The starting design is a 118-residue nanobody that sits against a largely helical face of its target, an anti-sigma factor antagonist from Streptomyces.

Target sequence: MLERSGMDITTSAELSAFVIGVHGDVDLHTAPALDAALAQALREKATRTVVDLSGTGFADSSILGSLLRALRDHREQGQRLILAGPMSDLVTRLFEVTGTLAAFETAPDARAAREQ

Starting nanobody: QVQLVESGGGLVQPGGSLRLSCAASGFLVKDNLMTWVRQAPGKGPEWIAVIVQDVTEERTDSTKGRFTISRDNAKNTLYLQMTSLKPEDTALYYCAKDDNRRVSLGYRGPGTQVTVSS

Predicted structure:
Amino acid sequence: MLERSGMDITTSAELSAFVIGVHGDVDLHTAPALDAALAQALREKATRTVVDLSGTGFADSSILGSLLRALRDHREQGQRLILAGPMSDLVTRLFEVTGTLAAFETAPDARAAREQ
Amino acid sequence: QVQLVESGGGLVQPGGSLRLSCAASGFLVKDNLMTWVRQAPGKGPEWIAVIVQDVTEERTDSTKGRFTISRDNAKNTLYLQMTSLKPEDTALYYCAKDDNRRVSLGYRGPGTQVTVSS
Repeated sequence: MLERSGMDITTSAELSAFVIGVHGDVDLHTAPALDAALAQALREKATRTVVDLSGTGFADSSILGSLLRALRDHREQGQRLILAGPMSDLVTRLFEVTGTLAAFETAPDARAAREQ
Repeated sequence: QVQLVESGGGLVQPGGSLRLSCAASGFLVKDNLMTWVRQAPGKGPEWIAVIVQDVTEERTDSTKGRFTISRDNAKNTLYLQMTSLKPEDTALYYCAKDDNRRVSLGYRGPGTQVTVSS
């Protein structure tokens, strides 16, 4: 097995939420797996999609392309998209230096995101 | 070499419009996360708008939908259309490109000054 950047996506379809757990680094190479999960979330038609970033140590701007597109698609379908922390220092810095955190609804953790 | 050069600023009366340009070289604007940021005297930088891939988002709280980001891929140029300008929009406006390897907006231009005054 090659030791390349590893990322696993977990999904959980619940009564009022579709929860996407992002485990590992997000970059151009790994973002398509996140895109597929976000597309699945729209098909599930839950009232909210939760993207749990607590397992992500690093992300580059590829995650922003994926998340902003998903935000647009969720708005069009009347579904909420919520980013759940706690975010690592590096992920936090990405959102801060780009200024894009203001675009998203956030929650301190995935449990809060499911209920807010 | 990556270069970003802003233009289009100047002195304008309240209610006026400006279109800012950011000419890019050394990379393709279409392949990168690009932002507009402004900085007023004595304040920290304030994000205004972002374009990444084919998605845009503009700040709505402070600019109230008066500013629109766009790009022209053939000219490799980023734009900020500003309308209904107010004195509080007075700032240095600059564009920035992400640096994917360092999780930073590692490249910015020198900026173009926008001054809104009677």

Numbering runs sequentially along each chain, without an antibody scheme. The binder's CDR2 loop lies along target G65, L68 and R69, while CDR3 reaches target F58, D60, S61, L94 and V97. Binder L33 in CDR1 and W47 in the framework meet the surface around target T98.

Every structure and effect here is computed rather than measured, with outcomes drawn from comparing predicted interfaces. Each round mutates the template, meaning the best design so far.

## Round 1: V55D+T56N

Is V55D+T56N likely to strengthen binding? No, it is predicted to weaken it, so the template stays.

In CDR2, V55 rests against target L68 and R69, while T56 has no steady partner. The variant cannot be placed reliably on the target. Losing valine's nonpolar contact may hurt, but either mutation could be responsible.

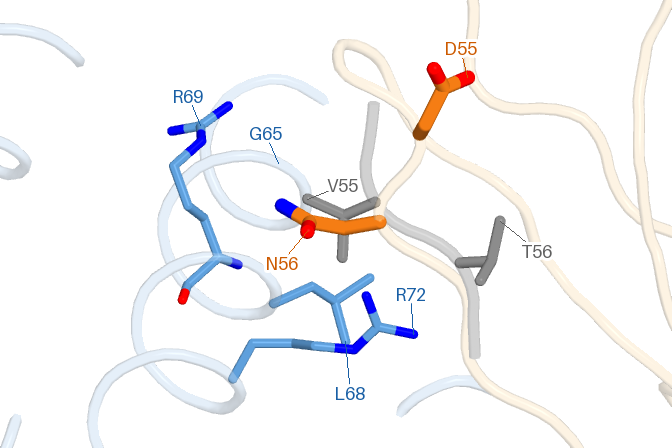
V55D+T56N laid onto the template's pose, with old side chains gray, new ones orange, and target G65, L68, R69 and R72 blue. Only one of the repeated predictions is pictured each time, with dashes for its possible hydrogen bonds; the text goes by what most predictions agree on, which may be fewer bonds.

## Round 2: T56I+D98G

What does T56I+D98G do to binding? It impairs predicted binding and is dropped.

Binder D98, in CDR3, hydrogen-bonds to target S61. Glycine removes that side chain and may loosen the loop, while isoleucine removes the hydroxyl at binder position 56. No dependable pose emerges, and the two effects cannot be separated.

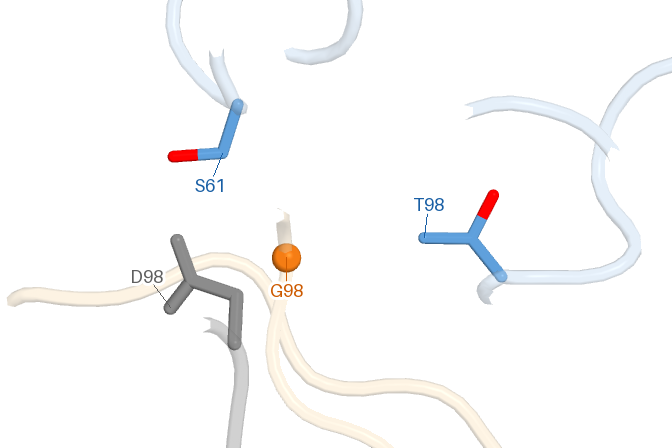
D98G beside target S61 and T98.

## Round 3: N100D+L105V

Is the N100D+L105V variant a stronger binder than the template, or a weaker one? Neither: it is predicted to bind about equally, and is not kept.

In CDR3, N100 touches target D60 and hydrogen-bonds to S61, whereas the new aspartate holds no steady contact. Shortening binder L105 leaves it only grazing target V97. Binder W47 gains contact with target T100, which may offset these losses.

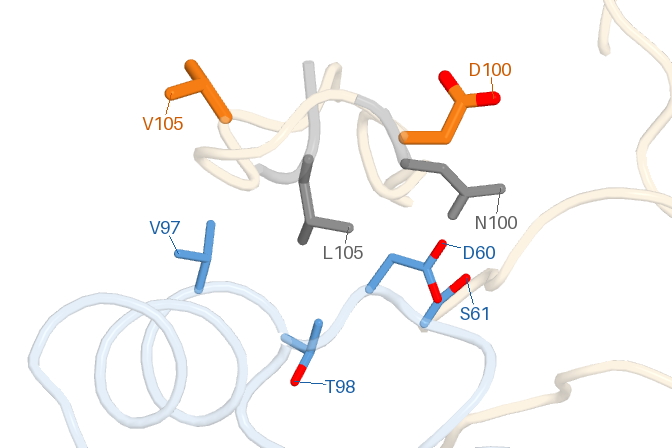
N100D+L105V with target D60, S61, V97 and T98.

## Round 4: T56E

Does T56E make this binder stickier? No, it is predicted to be less sticky, and threonine stays.

Binder T56 has no lasting contact with the target, yet this mutation alone leaves the pose uncertain. The contacts do not explain why. Perhaps the branched threonine helps shape CDR2, which would also fit rounds 1 and 2.

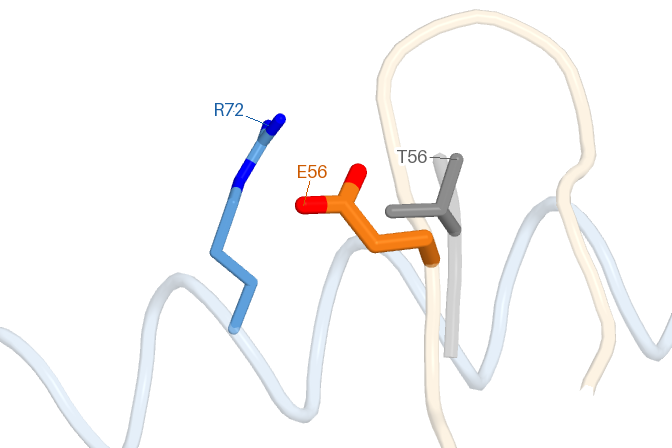
T56E shown with target R72.

## Round 5: L33M+V50M

True or false: relative to the template, L33M+V50M would favor binding? False; it is expected to disfavor binding and is set aside.

Binder L33 nestles against target S61, L64 and T98, and binder V50 in CDR2 meets target T100. Methionine keeps both sites nonpolar, but the variant finds no convincing placement. Compact, branched shapes may matter at one or both positions.

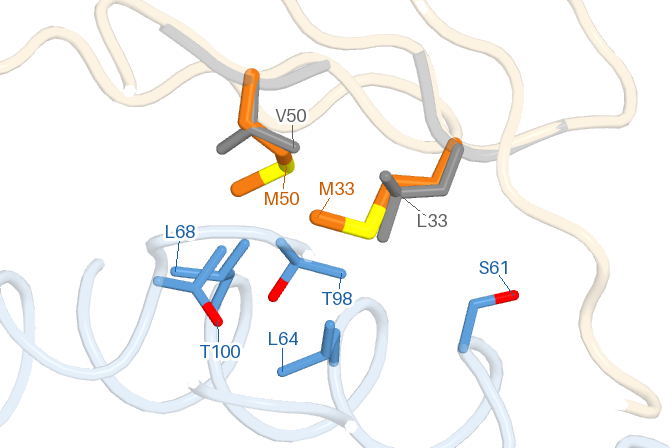
L33M+V50M laid onto the template's pose, with target S61, L64, L68, T98 and T100.

## Round 6: D98A+L105W

Is it true that with D98A+L105W the binder no longer binds as well as the template? Yes, it is predicted to bind less well, so neither mutation stays.

Alanine cannot make binder D98's hydrogen bond to target S61, and tryptophan puts a large ring where binder L105 meets target V97. Either the lost bond or crowding could be the cost, but the modelled pose is too uncertain to tell.

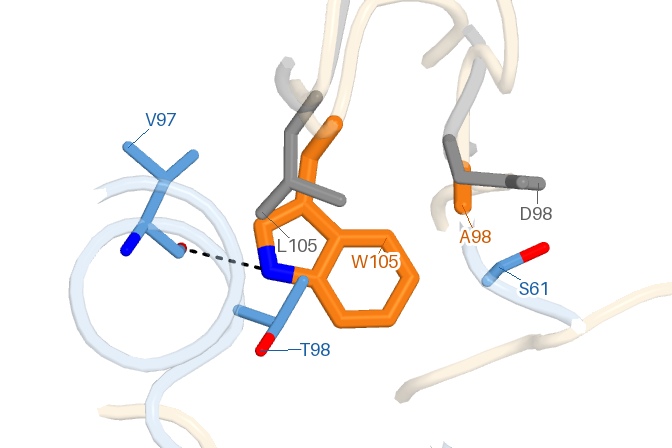
D98A+L105W near target S61, V97 and T98.

## Round 7: V52G+Q53D

Is V52G+Q53D likely to strengthen binding? No, the prediction is weaker binding, and the template stands.

In CDR2, V52 covers target G65, where the absence of a side chain lets it approach the helix, and Q53 hydrogen-bonds to target R69. The variant has no trustworthy pose. Glycine gives up the packing, and aspartate, despite its suitable charge, may be too short to replace glutamine.

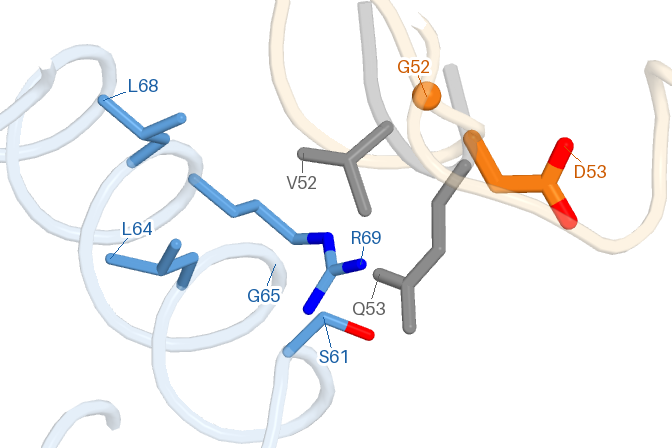
V52G+Q53D laid onto the template's pose, with target L64, G65, L68 and R69.

## Round 8: V50P+L105F

How does V50P+L105F affect binding? It impairs modelled binding and is discarded.

The template sets V50 against target T100 and L105 against target V97, but the variant's contacts cannot be assigned with confidence. Proline may distort the strand leading into CDR2, or the rigid phenylalanine may fit less well than leucine.

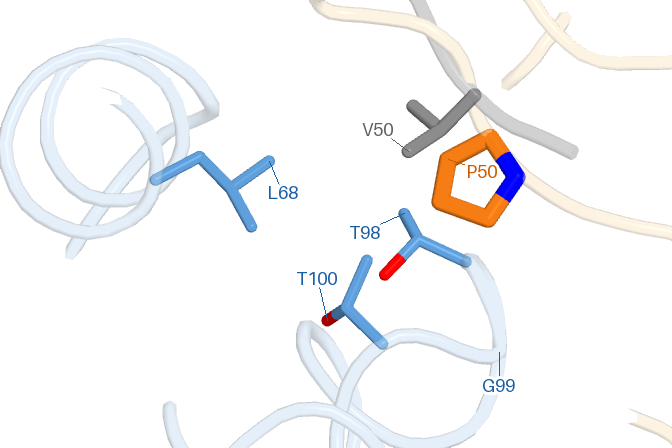
V50P with target L68, T98, G99 and T100.

## Round 9: V103N+S104T

Which better describes V103N+S104T, a stronger binder than the template or a weaker one? A stronger one, by prediction, and it becomes the template.

In CDR3, N103 keeps valine's contacts with target F58 and L94 and adds hydrogen bonds to the backbone of target A59 and L90. Binder T104, like the serine before it, only brushes target R93 and V97. An amide can satisfy backbone groups that valine cannot, a plausible source of the gain, although neither mutation is tested alone.

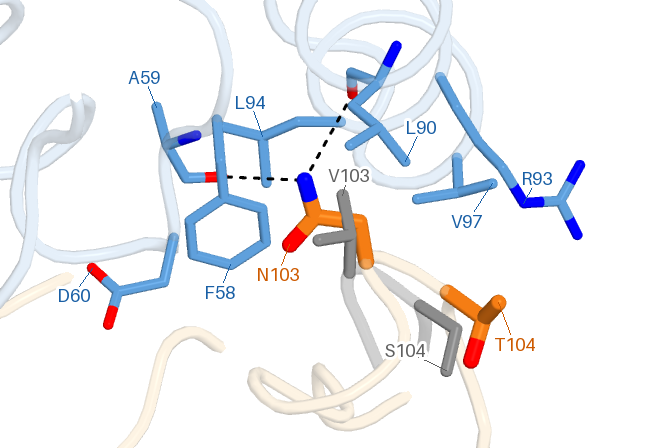
V103N+S104T among target F58, A59, L90, R93, L94 and V97.

## Round 10: V55W+N103W

Does V55W+N103W make the binder stickier? No, it is predicted to be far less sticky and is rejected.

Tryptophan replaces both the small valine against target L68 and R69 and the asparagine bonded to the target's backbone. No reliable pose remains, suggesting that at least one site lacks room for so large a ring.

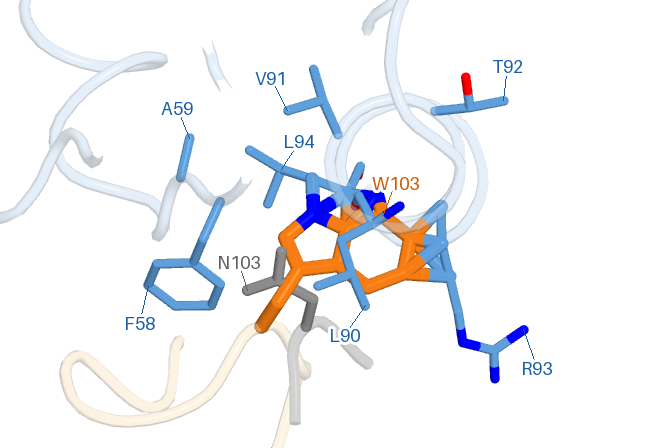
N103W with target F58, A59, L90, R93 and L94.

## Round 11: E57Y

True or false: E57Y would favor binding relative to the template? True; predicted binding improves, and Y57 is carried forward.

In CDR2, E57 lies against target L68 and A103 and forms a salt bridge with R75. Tyrosine gives up the bridge but keeps the packing, and its ring may cover these nonpolar residues better. Elsewhere, binder N103 gains contact with target R93, including a hydrogen bond from its own backbone, so part of the benefit could be indirect.

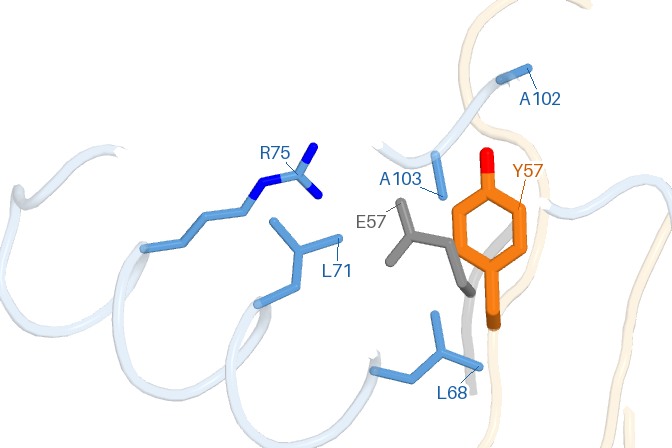
E57Y beside target L68, L71, R75, A102 and A103.

## Round 12: L33F+Y57F

With L33F+Y57F, does the binder fall short of the template? Yes, it is predicted to bind far less well, and the template is retained.

Phenylalanine adds bulk where binder L33 meets target S61, L64 and T98, and removes the hydroxyl from binder Y57 beside target L68 and A103. The variant cannot be positioned with confidence. Crowding at position 33 is plausible, but the lost hydroxyl may also matter.

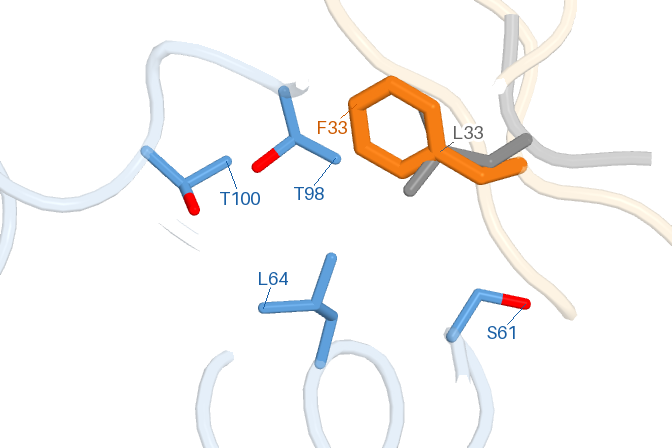
L33F with target S61, L64, T98 and T100.

## Round 13: D98Y+T104D

Is D98Y+T104D likely to strengthen binding? Yes, the predicted gain is large, and both mutations join the template.

By now binder D98 only skims target S61. Tyrosine spreads across target S61, L94, V97 and T98, probably burying surface that aspartate leaves uncovered. Binder D104 stays at the fringe of target R93 and V97, though attraction to the arginine could contribute, so the credit cannot be divided.

Elsewhere, binder Y57 reaches target T100, and binder N100 and N103 pick up hydrogen bonds to the backbone of target S61 and L90, respectively.

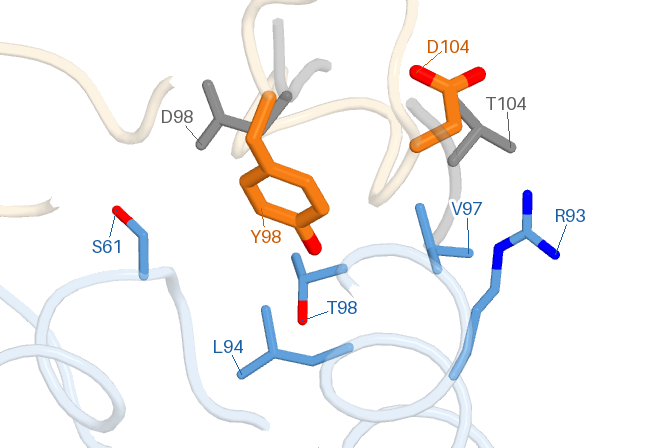
D98Y+T104D with target S61, R93, L94, V97 and T98.

## Round 14: Y98F+N100D

What does Y98F+N100D do to binding? It leaves predicted binding about unchanged, so the template stays.

Binder F98 touches the same target residues as tyrosine, suggesting that the ring matters more than the hydroxyl. Binder D100 preserves the hydrogen bonds to target S61, though it brings a negative charge close to target D60.

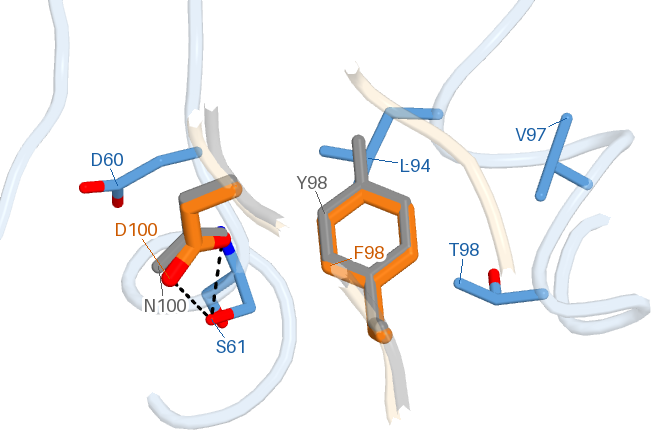
Y98F+N100D near target D60, S61, L94, V97 and T98.

## Round 15: V50Y

Does V50Y give a stronger binder than the template, or a weaker one? A much weaker one is predicted, and valine stays.

Tyrosine keeps the contact with target T100, adds one with T98 and hydrogen-bonds to the backbone of T98 and G99. However, binder L33 loses target T98, binder Y57 loses target T100, and binder L105 loses target V97. The larger side chain seems to prop the interface apart, gaining local bonds at the expense of wider packing.

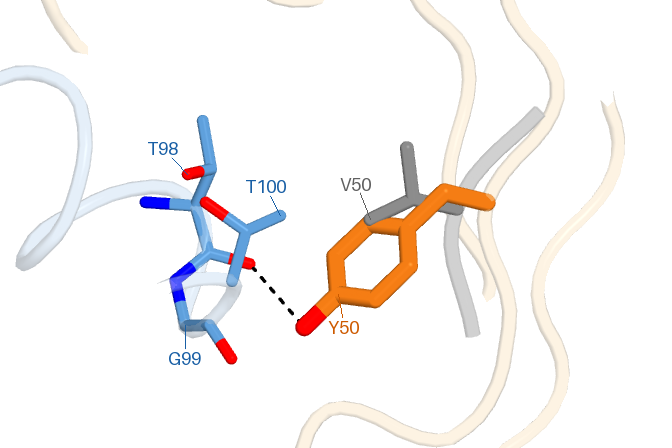
V50Y beside target T98, G99 and T100.

## Round 16: V55E+N103I

Does V55E+N103I make the binder stickier? No, it is modelled as about equally sticky and is not adopted.

Binder E55 still lies on target L68 and R69 and adds a salt bridge to R72, but binder D54 loses its bridge to target R69. Binder I103 trades the hydrogen bond to target L90 for packing against F58 and L90, while its backbone still bonds to R93. These exchanges may roughly cancel.

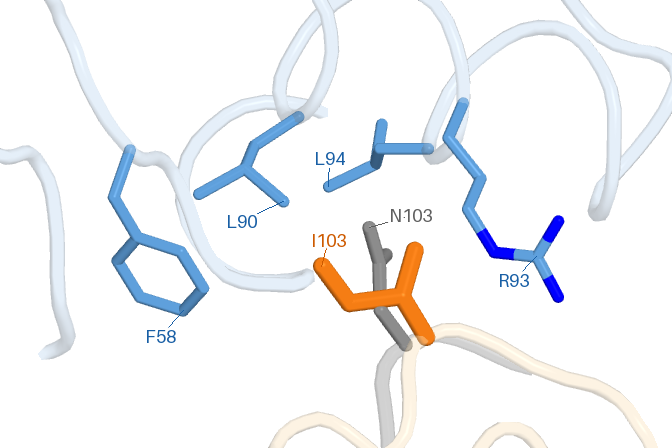
N103I among target F58, L90, R93 and L94.

## Round 17: N100D

True or false: N100D alone would favor binding? False; predicted binding is essentially unaffected, and asparagine stays.

Like asparagine, aspartate touches target D60 and hydrogen-bonds to both the side chain and backbone of S61. The nearby like charge has no evident net cost, consistent with round 14.

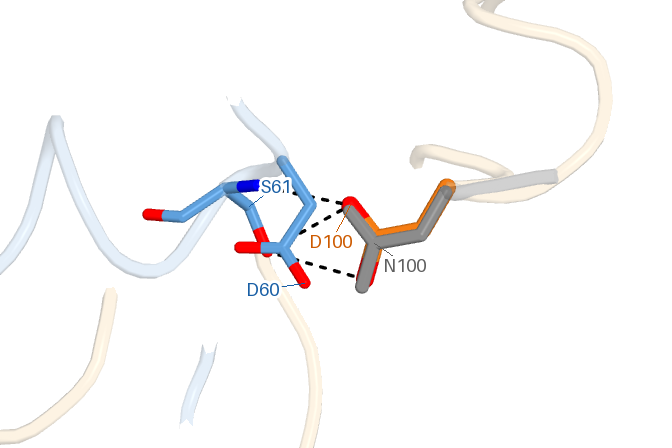
N100D with target D60 and S61.

## The resulting design

The best design overall comes from round 13. It carries E57Y+D98Y+V103N+S104D and is predicted to bind far better than the start, with a confidently modelled interface.

Final sequence: QVQLVESGGGLVQPGGSLRLSCAASGFLVKDNLMTWVRQAPGKGPEWIAVIVQDVTYERTDSTKGRFTISRDNAKNTLYLQMTSLKPEDTALYYCAKYDNRRNDLGYRGPGTQVTVSS

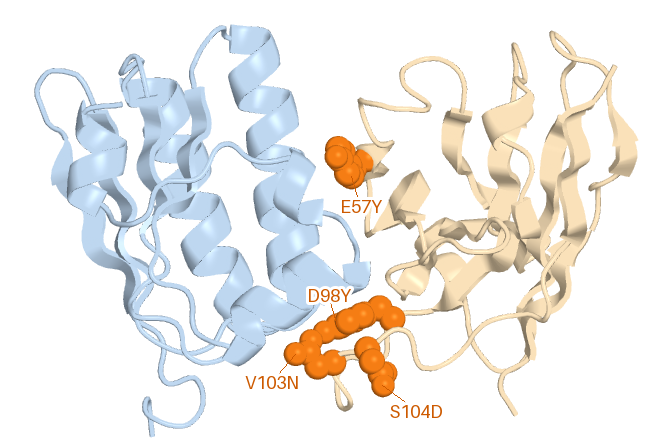
The whole final complex, with the target pale blue, the binder pale orange and side chains that differ from the start as orange spheres.

## What this target wants

The predictions favor aromatic rings at two binder positions: tyrosine at 57, over target L68, T100 and A103, and tyrosine or phenylalanine at 98, over target S61, L94, V97 and T98. Alongside binder W47, they favor keeping the aliphatic L33, V50, V52 and L105 for close packing.

Polar contacts complete the modelled interface, with binder Q53 and D54 engaging target R69 and either asparagine or aspartate at 100 engaging target S61. Binder position 103 suits asparagine, which bonds to the target backbone, although isoleucine serves about as well when paired with glutamate in place of V55.

The predictions argue most directly against tyrosine at binder position 50 and glutamate at 56, where threonine is best left in place. Paired mutations also suggest avoiding large rings at 33, 55, 103 and 105, and very small side chains at 52 and 98. Added bulk is favored where it covers nonpolar target surface while leaving the surrounding packing intact.